# Shaping a minibinder against human Mucin-6

The binder covered a patch of human Mucin-6 (MUC6) where strands bearing nonpolar side chains met loops rich in small, polar and charged residues. This 89-residue minibinder laid its third helix across the patch, with its first helix beside an aspartate and an arginine of the target.

Target sequence: GHCSLEGGSFVTTFDARPYRFHGTCTYILLQSPQLPEDGALMAVYDKSGVSHSETSLVAVVYLSRQDKIVISQDEVVTNNGEAKWLPYKTRNITVFRQTSTHLQMATSFGLELVVQLRPIFQAYVTVGPQFRGQTRGLCGNFNGDTTDDFTTSMGIAEGTASLFVDSWRAGNCPAALERETDPCS

Starting binder: DTLREEAQRLYDEARKLMEEAIRAFEAGNFEEAFRLAMEAGRLITEAIRLAAEAIKEGDTDPWTILLLRYAEWLAEIVEEFIERVAEEL

Predicted structure:
């Protein structure tokens, strides 16, 4: 299963459903019982241009009971707030420079993350077959059916990306950015 | 100690009870599976309430939100499992 986060806040789910959203928050990309220690992959978006509606990916976060690994657009990798030299290893996770422009997080539990640092900060999530039907978040539910990929955190399938995306907010948003101060423009 | 810590503890206990319930179901002990799943459901309902209350009271830690999302998902699994077990009773 493949999920992509590409410029202009475009997402393609594990079931190949594309969508775009406008948001300046941290969002849950992927949660699954297949991730150890109650892990999740999260994405951080912020304003990227002069238009209020232009947002882009600025960081990807892997969060579990043991680790908070942040890969940010400033090309710094941290775990639990401490900067790490690459390659960086934990028991189950290795983060390394794949190329001059790409970092990779490889894991023993079937999750792979490739982050393009330049020219545009983008992320590509790959999960093994054991994740089929067992994912939630912005990357969808990986069940082969695109009609319910917009399932909210309450388990409700929505027809629009905006309600779906808003349900997966995960804190760290400034109050003004977190809310519907969106000018509705 | 905190609402988040209590929610975490109840969530963890509910997960253990569900693991036991599933094992009982696989062994054909459907009344035992039902009792364990019902208890897990009670604990997870309280875990959800406490996590949601922590967020309402200003806990913006991404972990607390993730805990709530996992607790909500487990609650759905528990409900479906109870229905499945009830078919065997």
């Amino acid at each position: 299963g493949h999920c992509s986060l590409e410029g202009g806040s475009f997402v393609t789910t594990f079931d190949a459903r594309p969508y775009r959203f406008h948001g300046t928050c941290t969002y849950i990309l992927l949660q699954s019982p297949q991730l150890p220690e109650d892990g999740a992959l999260m994405a951080v978006y912020d304003k990227s241009g002069v238009s209020h509606s232009e947002t882009s990916l600025v960081a990807v976060v892997y969060l579990s009971r043991q680790d908070k690994i942040v890969i940010s657009q400033d090309e710094v990798v941290t775990n639990n707030g401490e900067a790490k030299w690459l390659p960086y290893k934990t028991r189950n996770i290795t983060v390394f420079r794949q190329t001059s422009t790409h970092l990779q997080m490889a894991t023993s539990f079937g999750l792979e993350l490739v982050v393009q640092l330049r020219p545009i900060f983008q992320a590509y999530v790959t999960v093994g077959p054991q994740f089929r039907g067992q994912t939630r978040g912005l990357c969808g539910n990986f069940n082969g059916d695109t009609t319910d990929d917009f399932t909210t955190s309450m388990g409700i399938a929505e027809g629009t990306a905006s309600l779906f995306v808003d349900s997966w907010r995960a804190g760290n948003c400034p109050a003004a950015l977190e809310r519907e101060t969106d000018p509705c423009s | 100690d905190t609402l988040r810590e209590e929610a975490q503890r109840l969530y963890d206990e509910a997960r253990k009870l569900m693991e036991e319930a599933i094992r009982a179901f696989e062994a054909g002990n459907f009344e035992e599976a039902f009792r364990l799943a019902m208890e897990a459901g009670r604990l997870i309902t309280e875990a959800i309430r406490l996590a949601a209350e922590a967020i309402k009271e200003g806990d913006t830690d991404p972990w607390t939100i993730l805990l709530l999302r996992y607790a909500e998902w487990l609650a759905e699994i528990v409900e479906e499992f109870i229905e499945r077990v009830a078919e065997e009773l």

All structures and binding outcomes here were predicted by computer rather than measured. Each step introduced mutations into the best binder so far, called the reference, and compared the two.

## Step 1: Gln8→Glu/Glu19→Arg

In the binder's first helix, Gln8 grazed target Arg65, while Glu19 had no lasting contact with MUC6. The predicted interface was about as good as that of the reference, which was kept. Glu8 lay against Arg65 and formed a salt bridge with it, and Arg19 found no partner. Exposed salt bridges often barely repay the cost of shedding water, which may have been the case here.

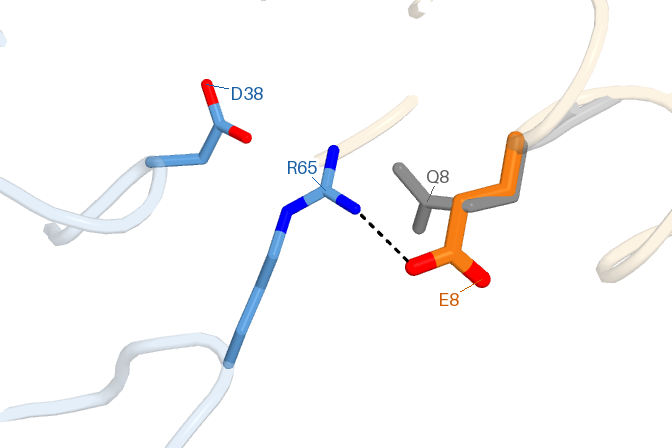
Gln8→Glu, with the old side chain in gray, the new one in orange, and target Asp38 and Arg65 in blue. These views use one predicted model apiece and draw its polar contacts as dashes; some don't hold up in repeat predictions, and the text doesn't count them.

## Step 2: Gln8→Glu/Leu74→Phe

Gln8, at the fringe of target Arg65, was now replaced along with Leu74, a third-helix residue outside the interface. With these swaps, the binder was predicted to bind much like the reference, and neither was retained. Glu8 again paired with Arg65, while the larger Phe74 gained no hold on the target.

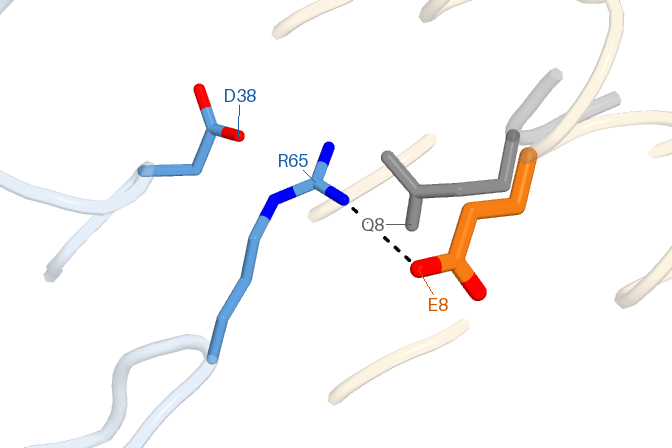
Gln8→Glu beside target Asp38 and Arg65.

## Step 3: Gln8→Glu/Glu72→Gln

The same mutation near target Arg65 was combined with one at Glu72, which brushed target Ser153 and Met154 from the third helix. The pair was likely a wash, and the reference stood. The Glu8 salt bridge reappeared and Gln72 remained peripheral, suggesting that the charge at position 72 mattered little.

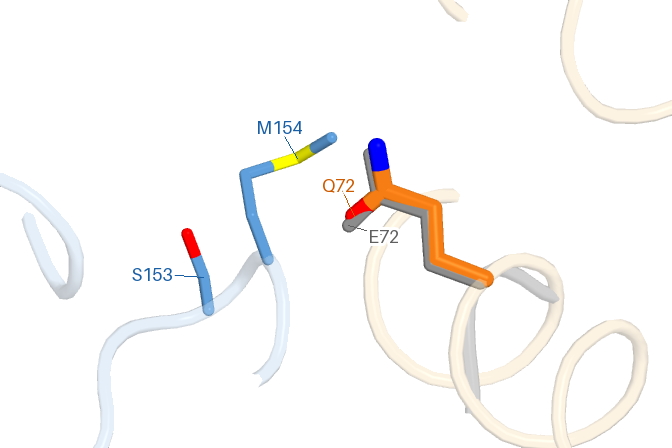
Glu72→Gln near target Ser153 and Met154.

## Step 4: Gln8→Asp/Ile65→Phe/Ala86→Glu

Binder Ile65, in the third helix, rested on the target loop at Ala170 and Gly171. Gln8 skimmed target Arg65, and Ala86 lay clear of the interface. As a result of the mutations, predicted affinity was gained, and this design became the reference.

Asp8 formed a salt bridge with Arg65, Phe65 covered the same two loop residues, and Glu86 made no steady contact. Binder Asp12 and Arg15 lost their respective bridges to target Arg65 and Asp38. A flat ring may have suited the accessible backbone of an alanine-glycine stretch, but no single mutation could be credited.

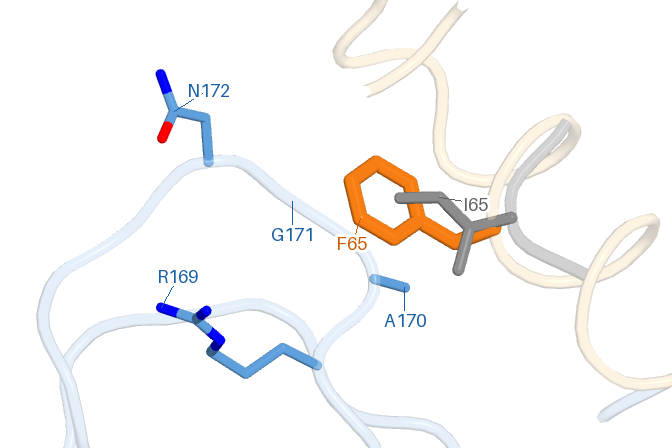
Ile65→Phe against the target loop from Arg169 to Asn172.

## Step 5: Thr60→Ser/Pro62→Tyr/Trp63→His/Glu72→Gln

Thr60, in a binder loop, touched target Asn172. In the third helix, Pro62 sat on target Met42, Trp63 covered Leu63, Ser64 and Arg65, and Glu72 brushed Ser153 and Met154. The modelled interface was worse than that of the reference, and the set was dropped.

Ser60 nearly let go of Asn172, Tyr62 added target Thr26 and Lys68, and Gln72 settled on Met154. His63 kept Leu63 and hydrogen-bonded to the Ser64 backbone but left Arg65, while binder Leu66 lost Met42. The lost packing plausibly outweighed the additions.

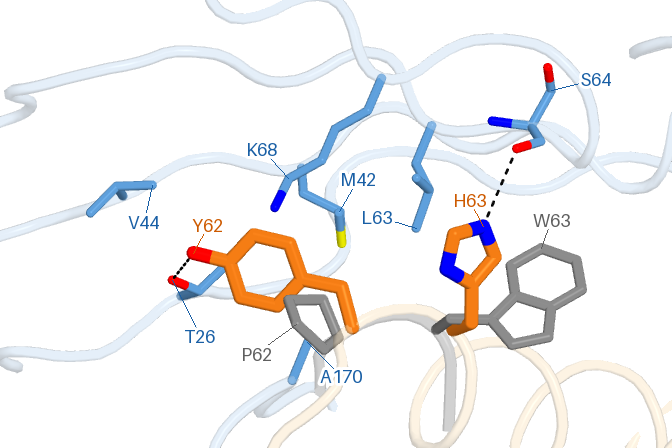
Pro62→Tyr/Trp63→His among target residues including Thr26, Met42, Leu63, Ser64 and Lys68.

## Step 6: Asp8→Tyr/Phe65→Ile/Glu86→Ala

Asp8 paired with target Arg65, Phe65 lay over target Ala170 and Gly171, and Glu86 had no partner. With tyrosine at 8 and the starting residues back at 65 and 86, the binder ended up weaker in prediction, so the reference remained. Tyr8 leaned on Arg65 without a salt bridge, and Ile65 reached only Ala170. Either loss could have contributed.

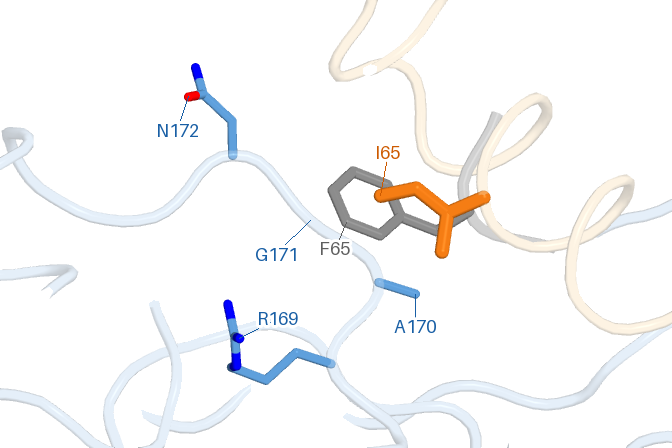
Phe65→Ile beside target Arg169, Ala170, Gly171 and Asn172.

## Step 7: Asp8→Glu/Pro62→Leu/Leu66→Tyr/Tyr70→Gln

In the third helix, Leu66 nestled against target Ala40, Met42 and Leu63. Tyr70 touched target Gln31, Ser32 and Asp38 and hydrogen-bonded to the backbone of Ser32 and Gly39. Asp8 and Pro62 met target Arg65 and Met42, respectively. The combination was likely a large setback and was discarded.

Glu8 kept the salt bridge, and Leu62 touched Met42 and Leu63. Tyr66 extended to Gln31 and bonded to the backbone of Asp38 and Gly39, whereas Gln70 held only a hydrogen bond to Gln31. The new tyrosine apparently could not substitute for Tyr70, although the individual effects were not separated.

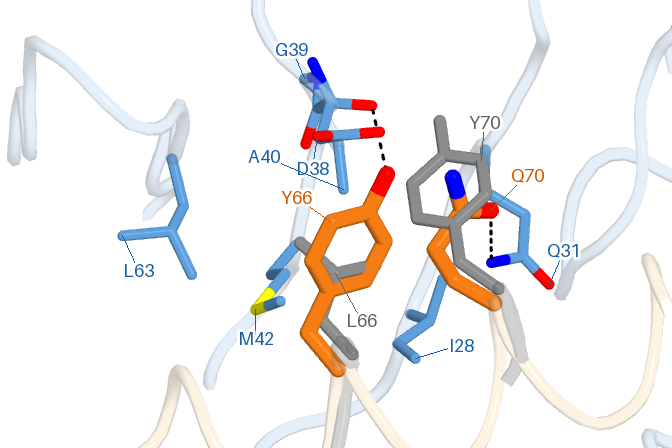
Leu66→Tyr/Tyr70→Gln with target residues including Gln31, Asp38, Gly39, Ala40 and Met42.

## Step 8: Arg4→Glu/Ile22→Glu/Met38→Lys/Thr45→Glu

Arg4 and Ile22 in the binder's first helix, and Met38 and Thr45 in its second, had no persistent contact with MUC6. Computed affinity rose as a result of the mutations, and all four entered the reference. The new side chains also stayed off the target, so the contacts did not explain the gain. The binder's more negative net charge was one possible cause.

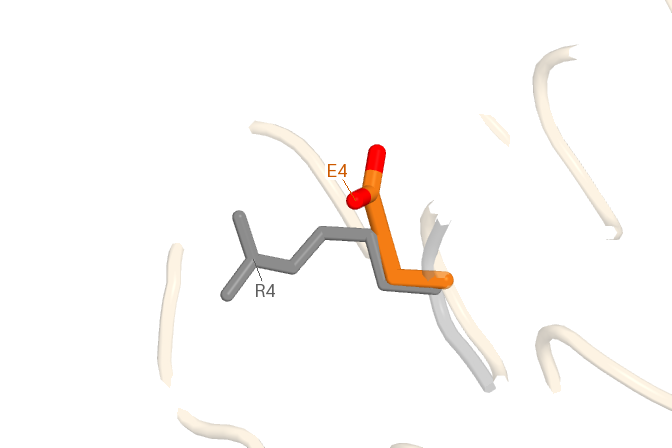
Arg4→Glu, with no target residue near enough to be drawn.

## Step 9: Asp8→Glu/Phe65→Tyr

Asp8 bridged to target Arg65, and Phe65 rested on target Ala170 and Gly171. The predicted interface was likely equal to that of the reference, which stayed in place. Glu8 kept the bridge, and those of binder Asp12 and Arg15 returned. Tyr65 added target Arg169 and hydrogen bonds to the backbone of Gly171 and Asn172, but binder Thr60 lost Asn172, perhaps offsetting the gains.

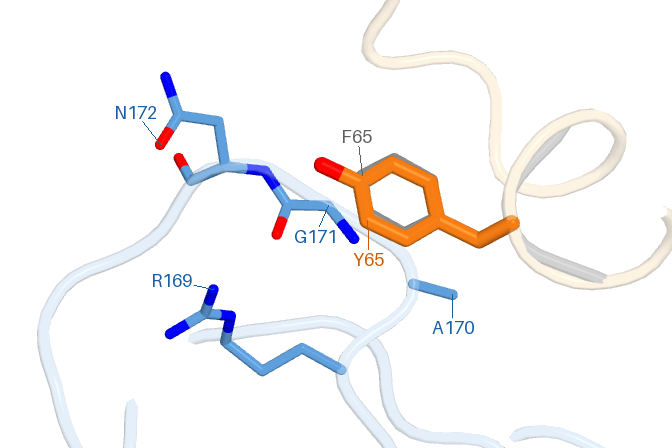
Phe65→Tyr at the target loop spanning Arg169 to Asn172.

## Step 10: Glu4→Arg/Asp8→Glu/Phe65→Trp

Glu4 stood apart from MUC6, Asp8 faced target Arg65, and Phe65 covered target Ala170 and Gly171. Once these were exchanged, the design was expected to be a weaker binder and was set aside. Arg4 made no steady contact, and Glu8 preserved the bridge. Trp65 reached target Arg169 but formed none of tyrosine's hydrogen bonds, while binder Thr60 again lost target Asn172. The double ring may have been too bulky for this loop.

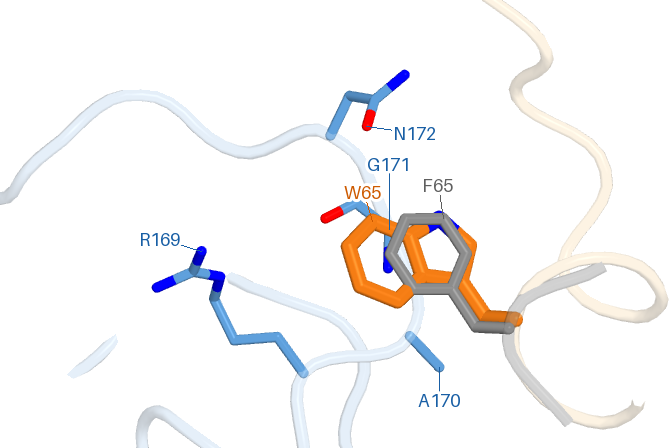
Phe65→Trp beside target Arg169, Ala170, Gly171 and Asn172.

## Step 11: Phe65→Tyr

This lone mutation added a hydroxyl to the ring lying on target Ala170 and Gly171. It was likely a wash and was not carried forward. Tyr65 made the same contacts as in step 9, again with the loss of the touch between binder Thr60 and target Asn172. Its hydrogen bonds may simply have replaced bonds to water.

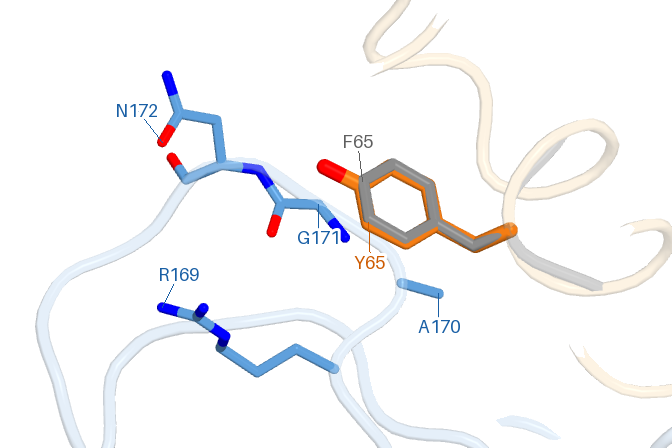
Phe65→Tyr alongside target residues Arg169 to Asn172.

## Step 12: Glu4→Arg/Asp8→Glu

Glu4 lay outside the interface, and Asp8 was paired with target Arg65. Predicted affinity was neither gained nor lost, leaving the reference unchanged. Arg4 stayed off the target, while Glu8 added packing to the salt bridge, so either acid seemed adequate at position 8. This design differed from that of step 10 only at position 65, which implicated tryptophan in the earlier loss.

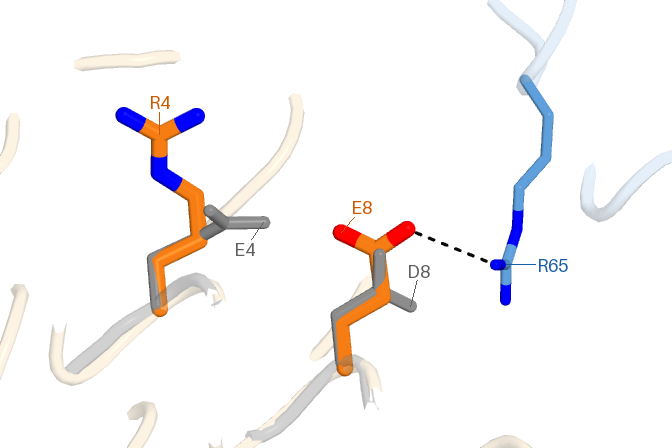
Glu4→Arg/Asp8→Glu, shown with target Arg65.

## Step 13: Asp8→Glu/Tyr11→Phe/Phe65→Tyr

Tyr11, in the first helix, hydrogen-bonded to target Asp38. Asp8 engaged target Arg65, and Phe65 met target Ala170 and Gly171. The modelled interface was slightly better than that of the reference, and all three mutations were adopted.

Glu8 lay along Arg65 and kept the bridge, Phe11 only grazed Asp38 and Arg65, and the bridges of binder Asp12 and Arg15 returned. Tyr65 covered Ala170 and Gly171 without hydrogen bonds, and binder Thr60 kept its contact. Only Tyr11→Phe distinguished this design from that of step 9, so it appeared to tip the balance in this setting, though its own contacts did not show why.

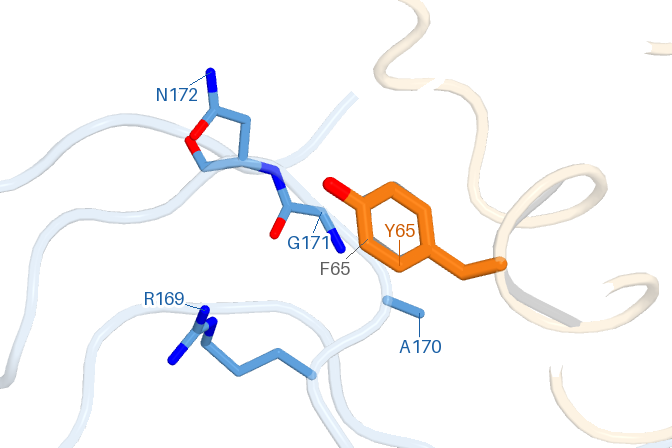
Phe65→Tyr next to target Arg169, Ala170, Gly171 and Asn172.

## Step 14: Trp73→Thr/Glu76→Gln

From the third helix, Trp73 spanned two target segments, Gln31 to Pro33 and Gln134 to Arg136, while Glu76 formed a salt bridge with Arg136. With these swaps, the binder was predicted to be far weaker, and the reference was kept. Thr73 hydrogen-bonded to Arg136 and touched nothing else, and Gln76 merely skimmed target Gly155. Losing a broad aromatic surface and a charge pair together probably caused the drop, in unknown shares.

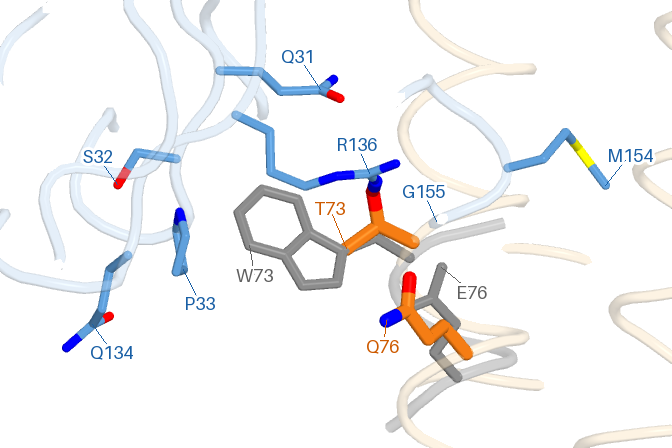
Trp73→Thr/Glu76→Gln with target residues including Gln31, Pro33, Gln134, Arg136 and Gly155.

## The resulting design

The design from step 13 was the best overall and was predicted to bind far better than the starting binder. It carried Arg4→Glu/Gln8→Glu/Tyr11→Phe/Ile22→Glu/Met38→Lys/Thr45→Glu/Ile65→Tyr/Ala86→Glu.

Final binder: DTLEEEAERLFDEARKLMEEAERAFEAGNFEEAFRLAKEAGRLIEEAIRLAAEAIKEGDTDPWTYLLLRYAEWLAEIVEEFIERVEEEL

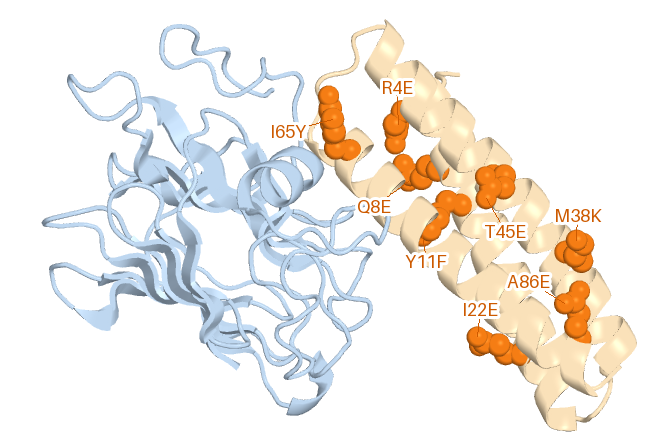
The final complex, with MUC6 in pale blue, the binder in pale orange, and side chains that differ from the start as orange spheres.

## What MUC6 wanted from a binder

The predictions favored keeping the contact face of the third helix. There, binder Pro62, Trp63 and Leu66 covered the target's nonpolar Ala40, Met42 and Leu63, and binder Tyr70 bonded to the target backbone. Binder Trp73 spanned two target segments, with Glu76 countering target Arg136. These residues were changed only in groups, and binder Arg69, which touched target Ile28, Ser153 and Trp168, was never varied.

The favored designs also had a single aromatic ring, Phe or Tyr, at position 65 and an acid at position 8 facing target Arg65, although Glu8 brought no gain in the starting binder. Phe11 appeared to help slightly, and charged residues away from the interface helped as a set. The predictions argued against tryptophan at 65 and against combinations that replaced Trp63, Tyr70 or Trp73 with smaller polar side chains.